Minibinder variants against ribosomal protein uL5

A phenylalanine on a loop rich in lysine and arginine was the landmark of this site on the target, large ribosomal subunit protein uL5. The binder, 64 residues long, met that loop with its first and third helices, while its N-terminal tail lay along nearby strands. All structures and outcomes here were computed rather than measured, with each effect judged by comparing predicted interfaces.

Target sequence: MTQRLKTLYQETILPKLQEEFGYKNIHQVPKLTKVTVNRGLGEASQNAKALESSLTELATITGQKPVVTRARKAIAGFKIREGMPVGVMVTLRSERMYAFLDRLINLALPRIRDFRGISPNSFDGRGNYSLGIREQLIFPEIDYDTIDQIRGMDVSIITSAQTDEEGRALLKALGMPFRS

Starting binder sequence: GPEPYLDEGEEKFLEEFLQFLKDEYGLSDETLEIIRRFLRRHNFTEMVELMEDIAEIAEAIRNQ

Computed backbone of the complex, before any changes:
């Protein structure tokens, strides 16, 4: 069974964007490429529980096992060492990407306290969007009684759009709740 | 916003790095503030990568 948002994109959003922007070639129509979910952990090397909890939480939220991100090289005289854990990250594509975005948009974001919408201006100039989440608890998959600490994460949505206007149109059509 | 979320531990990590640059390379408080503002524009994973690069540059300059 194809994920709901993927079906929506193929059947409705793609033709809408083609008409709206006048693309001559269907391959020019913006699409989602990948979504990354990242959590930085400054204490990862000294707090194995923080690292383990974060791996578990991202796996629960995304349905995919995350990886530990690590420092590339040491800094002599400072506490950074080659291979030192600095966070956790997961990259989502295809079905898992659409499933995660569907839950983010329709279940998690509405749970933010006093939610007034996400910024329409957090694009990078090339149609990619970044969103900071302050509390993992906005995801219904996370049980308040099982967490060790409230922690946030960063969600990056990578698209094939070439401009922010095109990227915003794509994400708005997918249901992203941009504030006016 | 333009500034990713950093928790208290990550904020402390950033301040420790800036103190390290001051102690090891003698950077002015003005220069350290510029570096702080630059690093704060990145998530923690990216910030660590940039710290590696900044330390490399500082070491190269000291060795000239």
């Amino acid at each position: 069974m194809t994920q709901r948002l993927k079906t929506l994109y193929q059947e409705t959003i793609l033709p809408k964007l083609q008409e709206e922007f006048g693309y001559k070639n269907i391959h020019q129509v913006p699409k989602l490429t990948k979504v990354t979910v990242n959590r930085g952990l400054g204490e990862a090397s000294q707090n194995a529980k923080a690292l383990e909890s974060s791996l578990t939480e991202l796996a629960t939220i995304t349905g995919q096992k995350p990886v530990v991100t690590r420092a590339r090289k040491a800094i002599a005289g400072f506490k950074i060492r080659e291979g030192m854990p600095v966070g956790v990250m997961v990259t989502l594509r295809s079905e898992r990407m659409y499933a995660f975005l569907d839950r983010l948009i329709n279940l998690a974001l509405p749970r933010i306290r006093d939610f007034r919408g996400i910024s329409p201006n957090s694009f990078d100039g090339r149609g990619n969007y970044s969103l900071g989440i302050r509390e993992q608890l906005i995801f219904p998959e996370i049980d308040y009684d099982t967490i060790d600490q409230i922690r946030g994460m960063d969600v990056s949505i990578i698209t094939s759009a070439q401009t922010d206007e095109e990227g915003r149109a794509l994400l708005k059509a997918l249901g992203m709740p941009f504030r006016s | 916003g333009p500034e990713p979320y950093l928790d208290e531990g990550e904020e402390k990590f950033l301040e420790e790095f800036l103190q390290f640059l001051k102690d090891e390379y003698g950077l002015s408080d003005e220069t350290l503030e510029i570096i702080r503002r630059f690093l704060r524009r990145h998530n923690f994973t990216e910030m660590v990568e940039l710290m590696e690069d900044i330390a490399e540059i500082a070491e190269a300059i000291r060795n000239q």

Each variant carried one swap in the binder and was compared with the parent sequence, meaning the best design up to that point.

1. E49Q changed Glu49 in the binder's third helix, which lay against target Arg72 and hydrogen bonded to it through its own backbone. In this variant, the binder's predicted hold on the target was stronger, and it became the parent sequence. Gln49 stayed against Arg72 without that bond, while binder Thr45 gained contact with target Val86, and binder Val48 with target Ile80. The glutamate had formed no salt bridge, so a neutral amide may have let the helix settle closer at little cost.

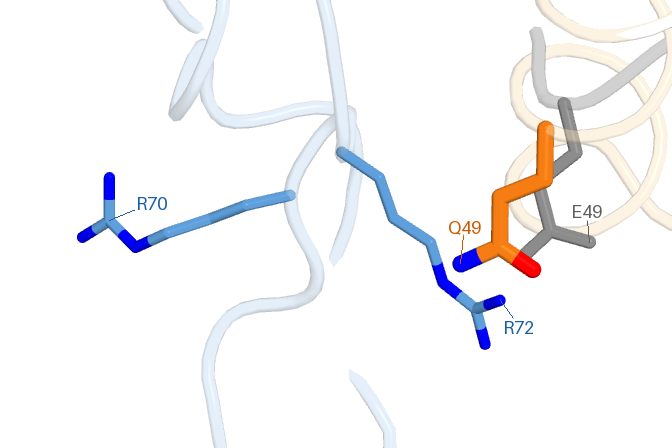
E49Q beside target Arg70 and Arg72, with the old side chain in gray, the new one in orange and the target's residues in blue. The close-ups each come from a single predicted structure, whose polar contacts are dashed; some don't hold up in repeat predictions, and the text doesn't count them.

2. E16K reversed the charge of Glu16 in the first helix, which touched target Phe78 and formed a salt bridge with Lys79. By the model's reckoning, the variant was a far weaker binder than the parent sequence. Lys16 lost both interactions and put a positive charge near Lys79. Trading attraction for repulsion was the likely cause.

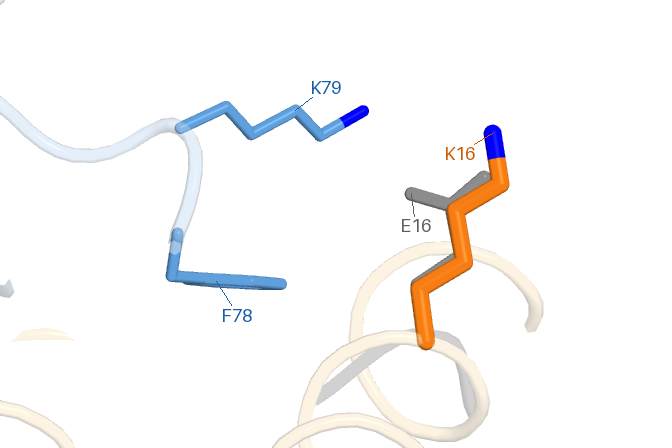
E16K with target Phe78 and Lys79.

3. F20Y added a hydroxyl to Phe20, whose ring rested on target Ile75, Gly77 and Phe78. The swap was roughly neutral for predicted affinity and was not kept. Tyr20 held the same contacts and added a hydrogen bond to the backbone of target Ala76. That bond may only have repaid the cost of taking the hydroxyl out of water.

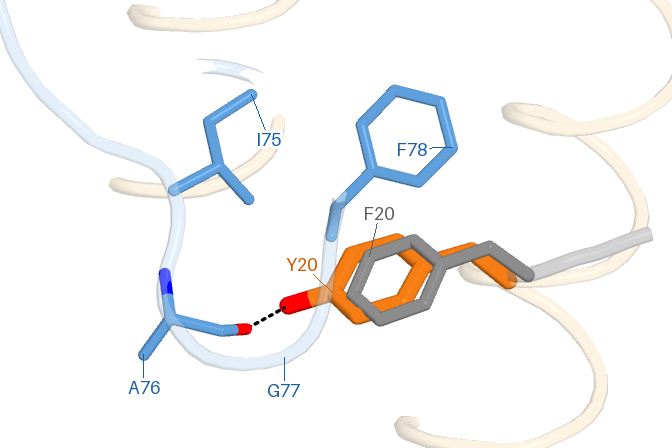
F20Y with target Ile75, Ala76, Gly77 and Phe78.

4. Y5F removed the hydroxyl from Tyr5 in the tail, which lay against target Gly132, Arg134 and Gly152 and made a backbone hydrogen bond to Asp154. Of the variant and the parent sequence, neither was clearly the better predicted binder, so tyrosine stayed. Phe5 lost the Gly132 contact but kept the rest, suggesting that the hydroxyl added little.

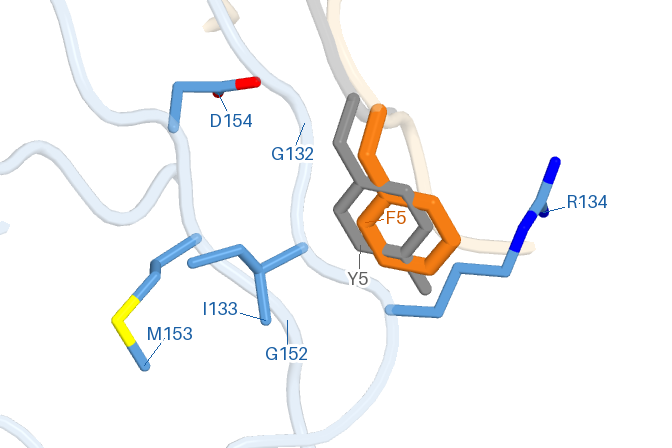
Y5F with target Gly132, Arg134, Gly152 and Asp154.

5. E56M replaced Glu56 in the third helix, a salt-bridge partner of target Lys73. The swap left predicted affinity about where it was and was not adopted. Met56 only grazed Lys73. The lost ion pair was apparently worth little, as is often the case where water can reach the charges.

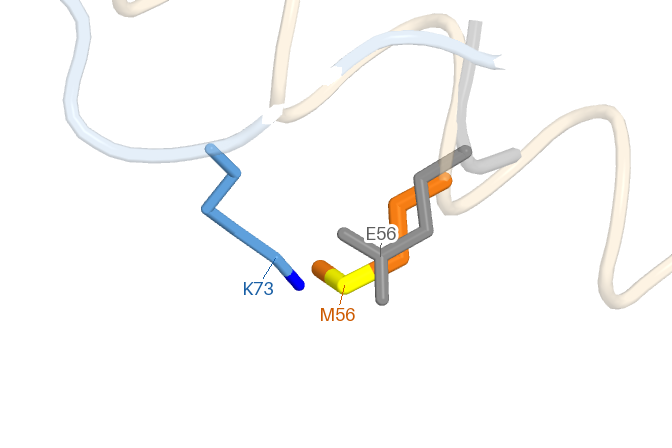
E56M with target Lys73.

6. E52M changed Glu52 in the third helix, which sat against target Ala71, Arg72, Lys73 and Ile75 and hydrogen bonded to the Arg72 backbone. The variant's modelled hold on the target was weaker, and it was dropped. Met52 gave up the hydrogen bond, kept the other contacts and reached target Ile80. Binder Gln49 gained bonds to the target backbone, while Pro2, Asn43 and Val48 each lost contact with a target partner. These mixed changes did not explain the result, though methionine's flexible chain may have been costly to fix in place.

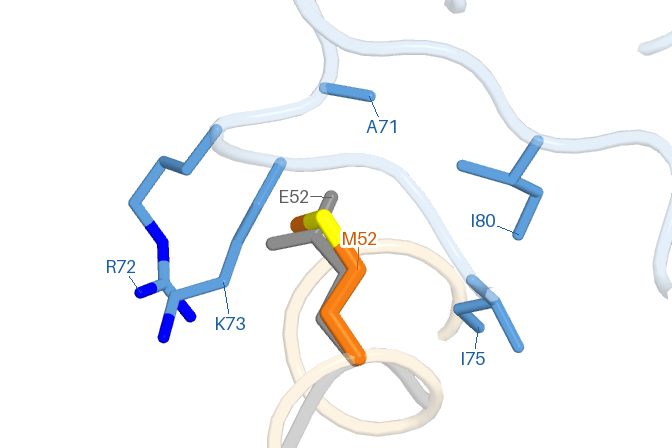
E52M with target Ala71, Arg72, Lys73, Ile75 and Ile80.

7. M51I put a branched side chain in place of Met51, which contacted target Ile80 from the third helix. The model rated the variant a weaker binder than the parent sequence. Ile51 touched Ile75 instead, and binder Glu16, Asn43 and Thr45 lost their contacts with target Phe78, Asn38 and Val86, respectively. Methionine's longer reach was probably needed to meet Ile80 without shifting the helices.

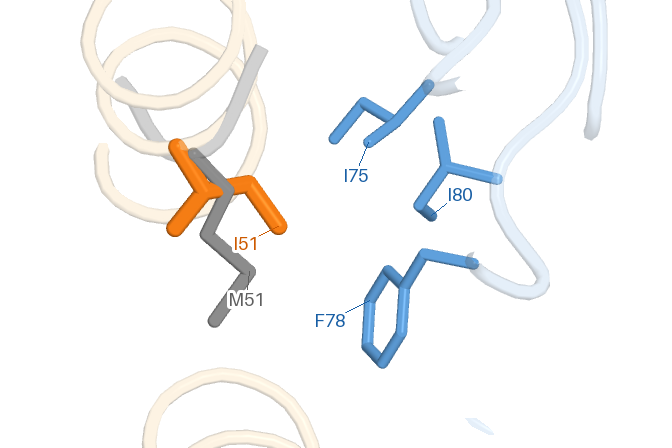
M51I with target Ile75, Phe78 and Ile80.

8. F17H exchanged the ring of Phe17, which lay against target Phe78 from the first helix, for an imidazole. The swap reduced predicted affinity and was not kept. His17 still touched Phe78, but a smaller, more polar ring probably made a poorer partner for that nonpolar side chain.

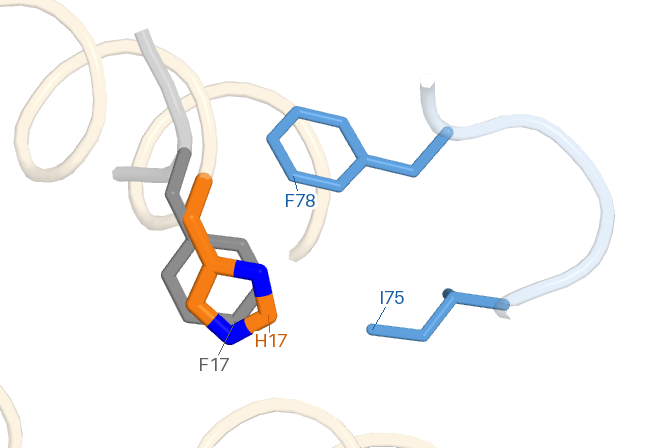
F17H with target Ile75 and Phe78.

9. F17L put an aliphatic side chain at the same position, where Phe17 met target Phe78. Of the two, the parent sequence was by far the better predicted binder. The model could not place the variant on the target reliably, so its contacts could not be read. Hydrophobicity alone seemed insufficient here.

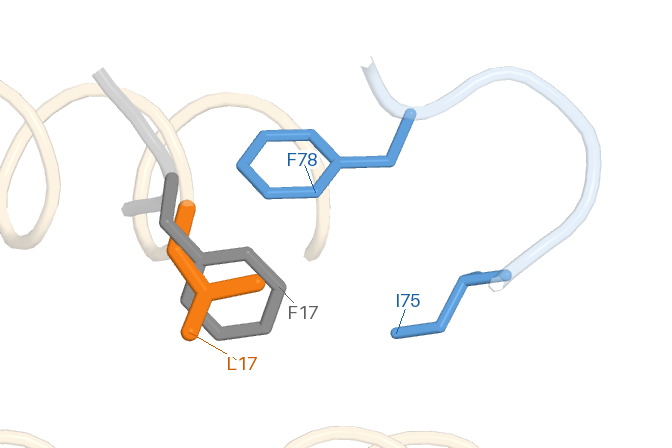
F17L with target Ile75 and Phe78.

10. E52Y introduced a large ring where Glu52 lay along target Ala71 to Lys73 and Ile75. The swap severely compromised predicted affinity, and the parent sequence stood. Tyr52 touched only Lys73 and Ile75, losing Ala71 and Arg72 along with the backbone hydrogen bond. The binder's tail also lost contacts with target Asn121, Asp124 and Gly152, suggesting that the ring was too bulky and displaced the binder.

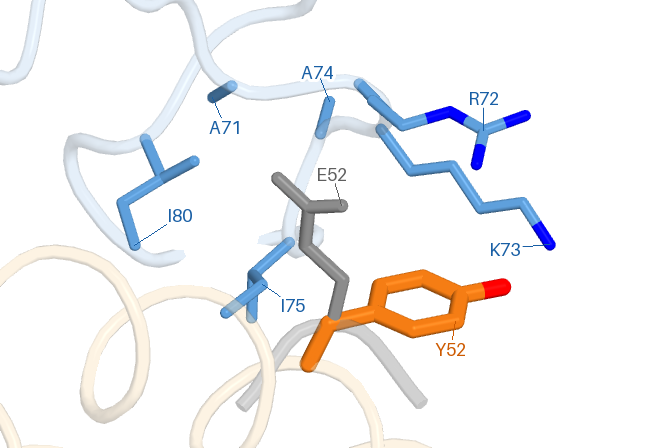
E52Y with target Ala71, Arg72, Lys73 and Ile75.

11. F17I replaced Phe17, the partner of target Phe78, with a beta-branched residue. In this variant, the predicted hold on the target was far weaker, and it was discarded. As with leucine, no trustworthy bound arrangement emerged. The flat ring may have been needed to cover Phe78, to support the binder's own fold, or both.

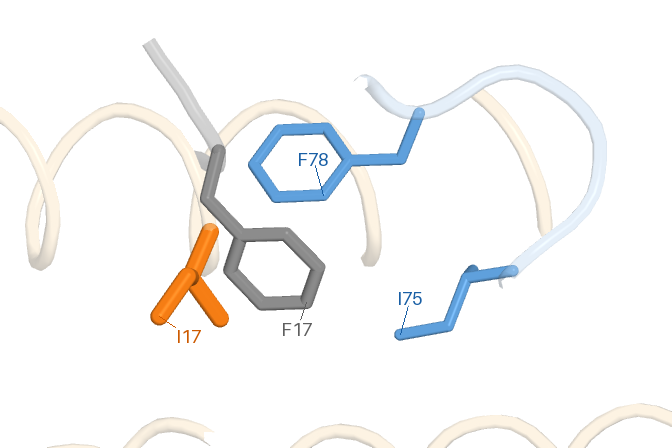
F17I with target Ile75 and Phe78.

12. E52F placed a fully nonpolar ring at Glu52, which touched target Ala71, Arg72, Lys73 and Ile75. By the model's reckoning, the variant bound far more weakly than the parent sequence. Phe52 lay against Lys73, Ala74 and Ile75, away from Ala71 and Arg72, and the tail again lost contacts. The resemblance to tyrosine pointed to the ring's bulk, rather than the hydroxyl, as the trouble.

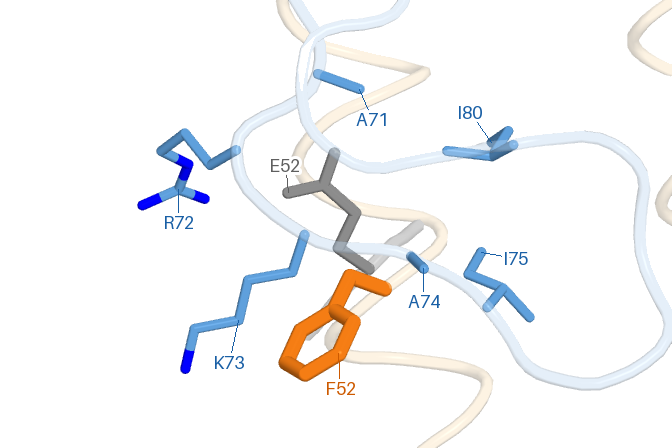
E52F with target Ala71, Arg72, Lys73, Ala74 and Ile75.

13. E52I set a branched aliphatic residue in place of Glu52, which lay in the same niche and bonded to the backbone of target Arg72. The swap enhanced predicted affinity, and E49Q/E52I became the parent sequence. Ile52 lost that bond but kept Ala71, Arg72, Lys73 and Ile75 and added Ile80. Binder Gln49 gained hydrogen bonds to the backbone of target Arg70 and Arg72, while the tail shifted and lost some contacts. Methionine had touched the same target residues and brought the same Gln49 bonds, so contacts alone did not explain the gain. Isoleucine's compact, less flexible shape may have fitted better.

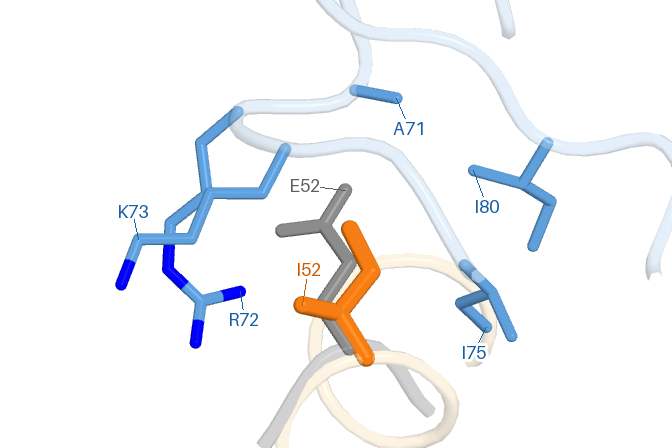
E52I with target Ala71, Arg72, Lys73, Ile75 and Ile80.

14. F20Y was tried on the new parent sequence, in which Phe20 still rested on target Ile75, Gly77 and Phe78. Neither sequence stood out as the better predicted binder, and phenylalanine stayed. Tyr20 again bonded to the backbone of target Ala76, while binder Gln49 lost a hydrogen bond to target Arg72. Either ring appeared to serve.

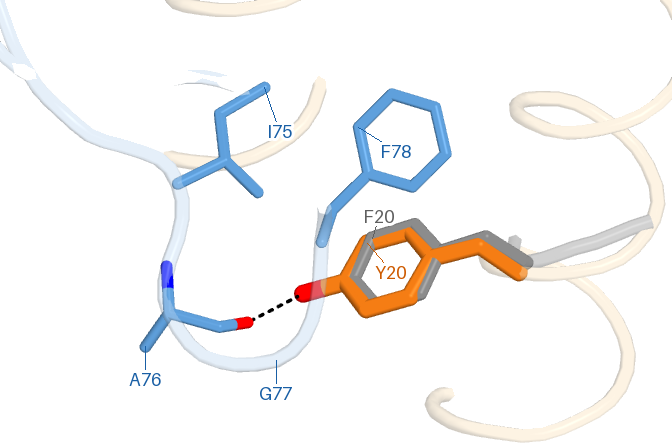
F20Y in the E49Q/E52I background, with target Ile75, Ala76, Gly77 and Phe78.

15. A55L enlarged Ala55, which touched target Ile75 from the third helix. The swap sharply lowered predicted affinity and was not carried forward. Leu55 still touched only Ile75, and binder Pro2 lost its contact with target Ser130. The contacts did little to explain so large a drop, but a gap that alanine already spanned may have been too narrow for leucine.

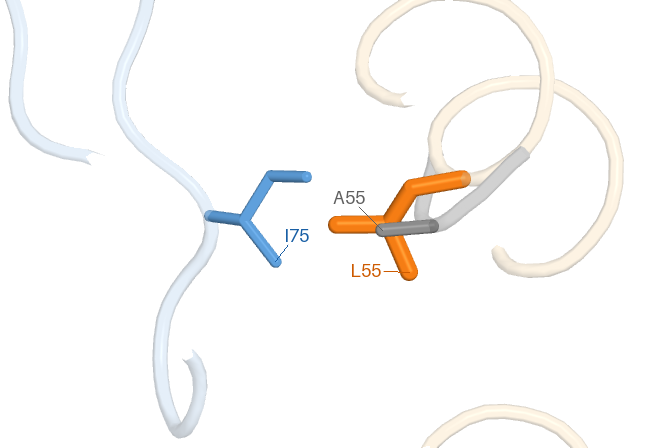
A55L with target Ile75.

16. F17V shortened Phe17, opposite target Phe78, to a small branched side chain. The variant's computed hold on the target was much weaker, so the parent sequence was retained. Val17 still reached Phe78, but binder Met51 lost target Ile80. Removing the ring probably left a void that disturbed the neighbouring packing.

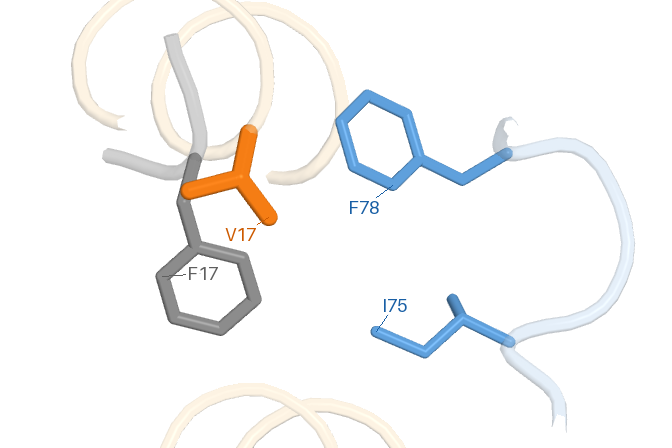
F17V with target Ile75 and Phe78.

17. P4F changed Pro4 in the tail, which made only glancing contact with target Asp154. The model rated the variant a stronger binder than the parent sequence, and the swap was kept. Phe4 lay against target Ser130 and Asp154. Binder Glu3 gained a backbone hydrogen bond to Ser130, Tyr5 gained contact with target Gly132, and Pro2 moved from Ser130 to target Asp124. Binder Phe44 lost target Leu41, and Gln49 lost a bond to Arg72. The ring probably covered strand surface that proline had left open, and a less constrained backbone may have helped the tail lie flat.

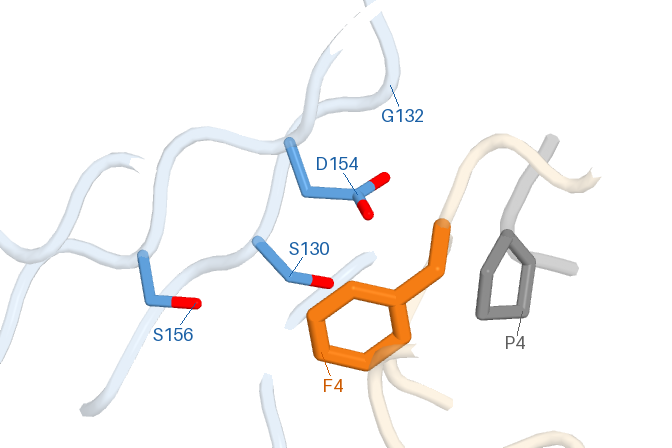
P4F with target Ser130, Gly132, Asp154 and Ser156.

The best design overall was E49Q/E52I/P4F. It was predicted to bind far better than the start, with a confidently modelled interface.

Final binder sequence: GPEFYLDEGEEKFLEEFLQFLKDEYGLSDETLEIIRRFLRRHNFTEMVQLMIDIAEIAEAIRNQ

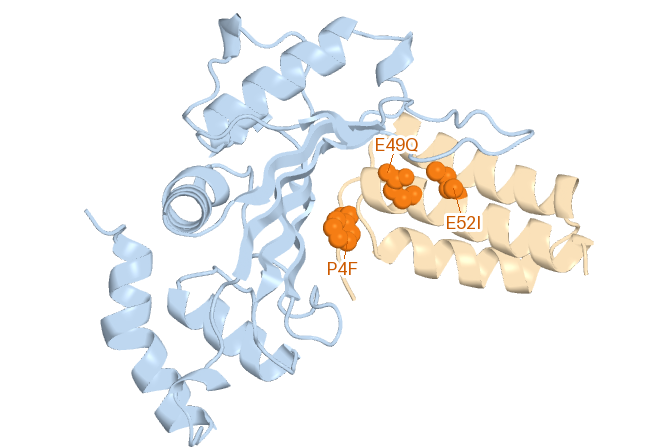
The whole final complex, with the target in pale blue, the binder in pale orange and the side chains that differ from the start as orange spheres.

The predictions favored a binder that surrounded the target's Ile75, Phe78 and Ile80 with closely fitted nonpolar side chains. On the first helix, that meant phenylalanine at 17, either phenylalanine or tyrosine at 20, and a glutamate at 16 to pair with target Lys79. On the third helix, they favored neutral glutamine at 49, long methionine at 51, compact isoleucine at 52 and small alanine at 55, while the salt bridge at 56 was dispensable. In the tail, phenylalanine at 4 and either aromatic residue tried at 5 suited the target's strands. Binder Glu10, Phe13, Phe44, Thr45, Val48 and Asp53 also lined the interface but were never varied. The changes to avoid, by these predictions, were a positive charge at 16, histidine or an aliphatic residue at 17, isoleucine at 51, methionine or an aromatic ring at 52, and added bulk at 55.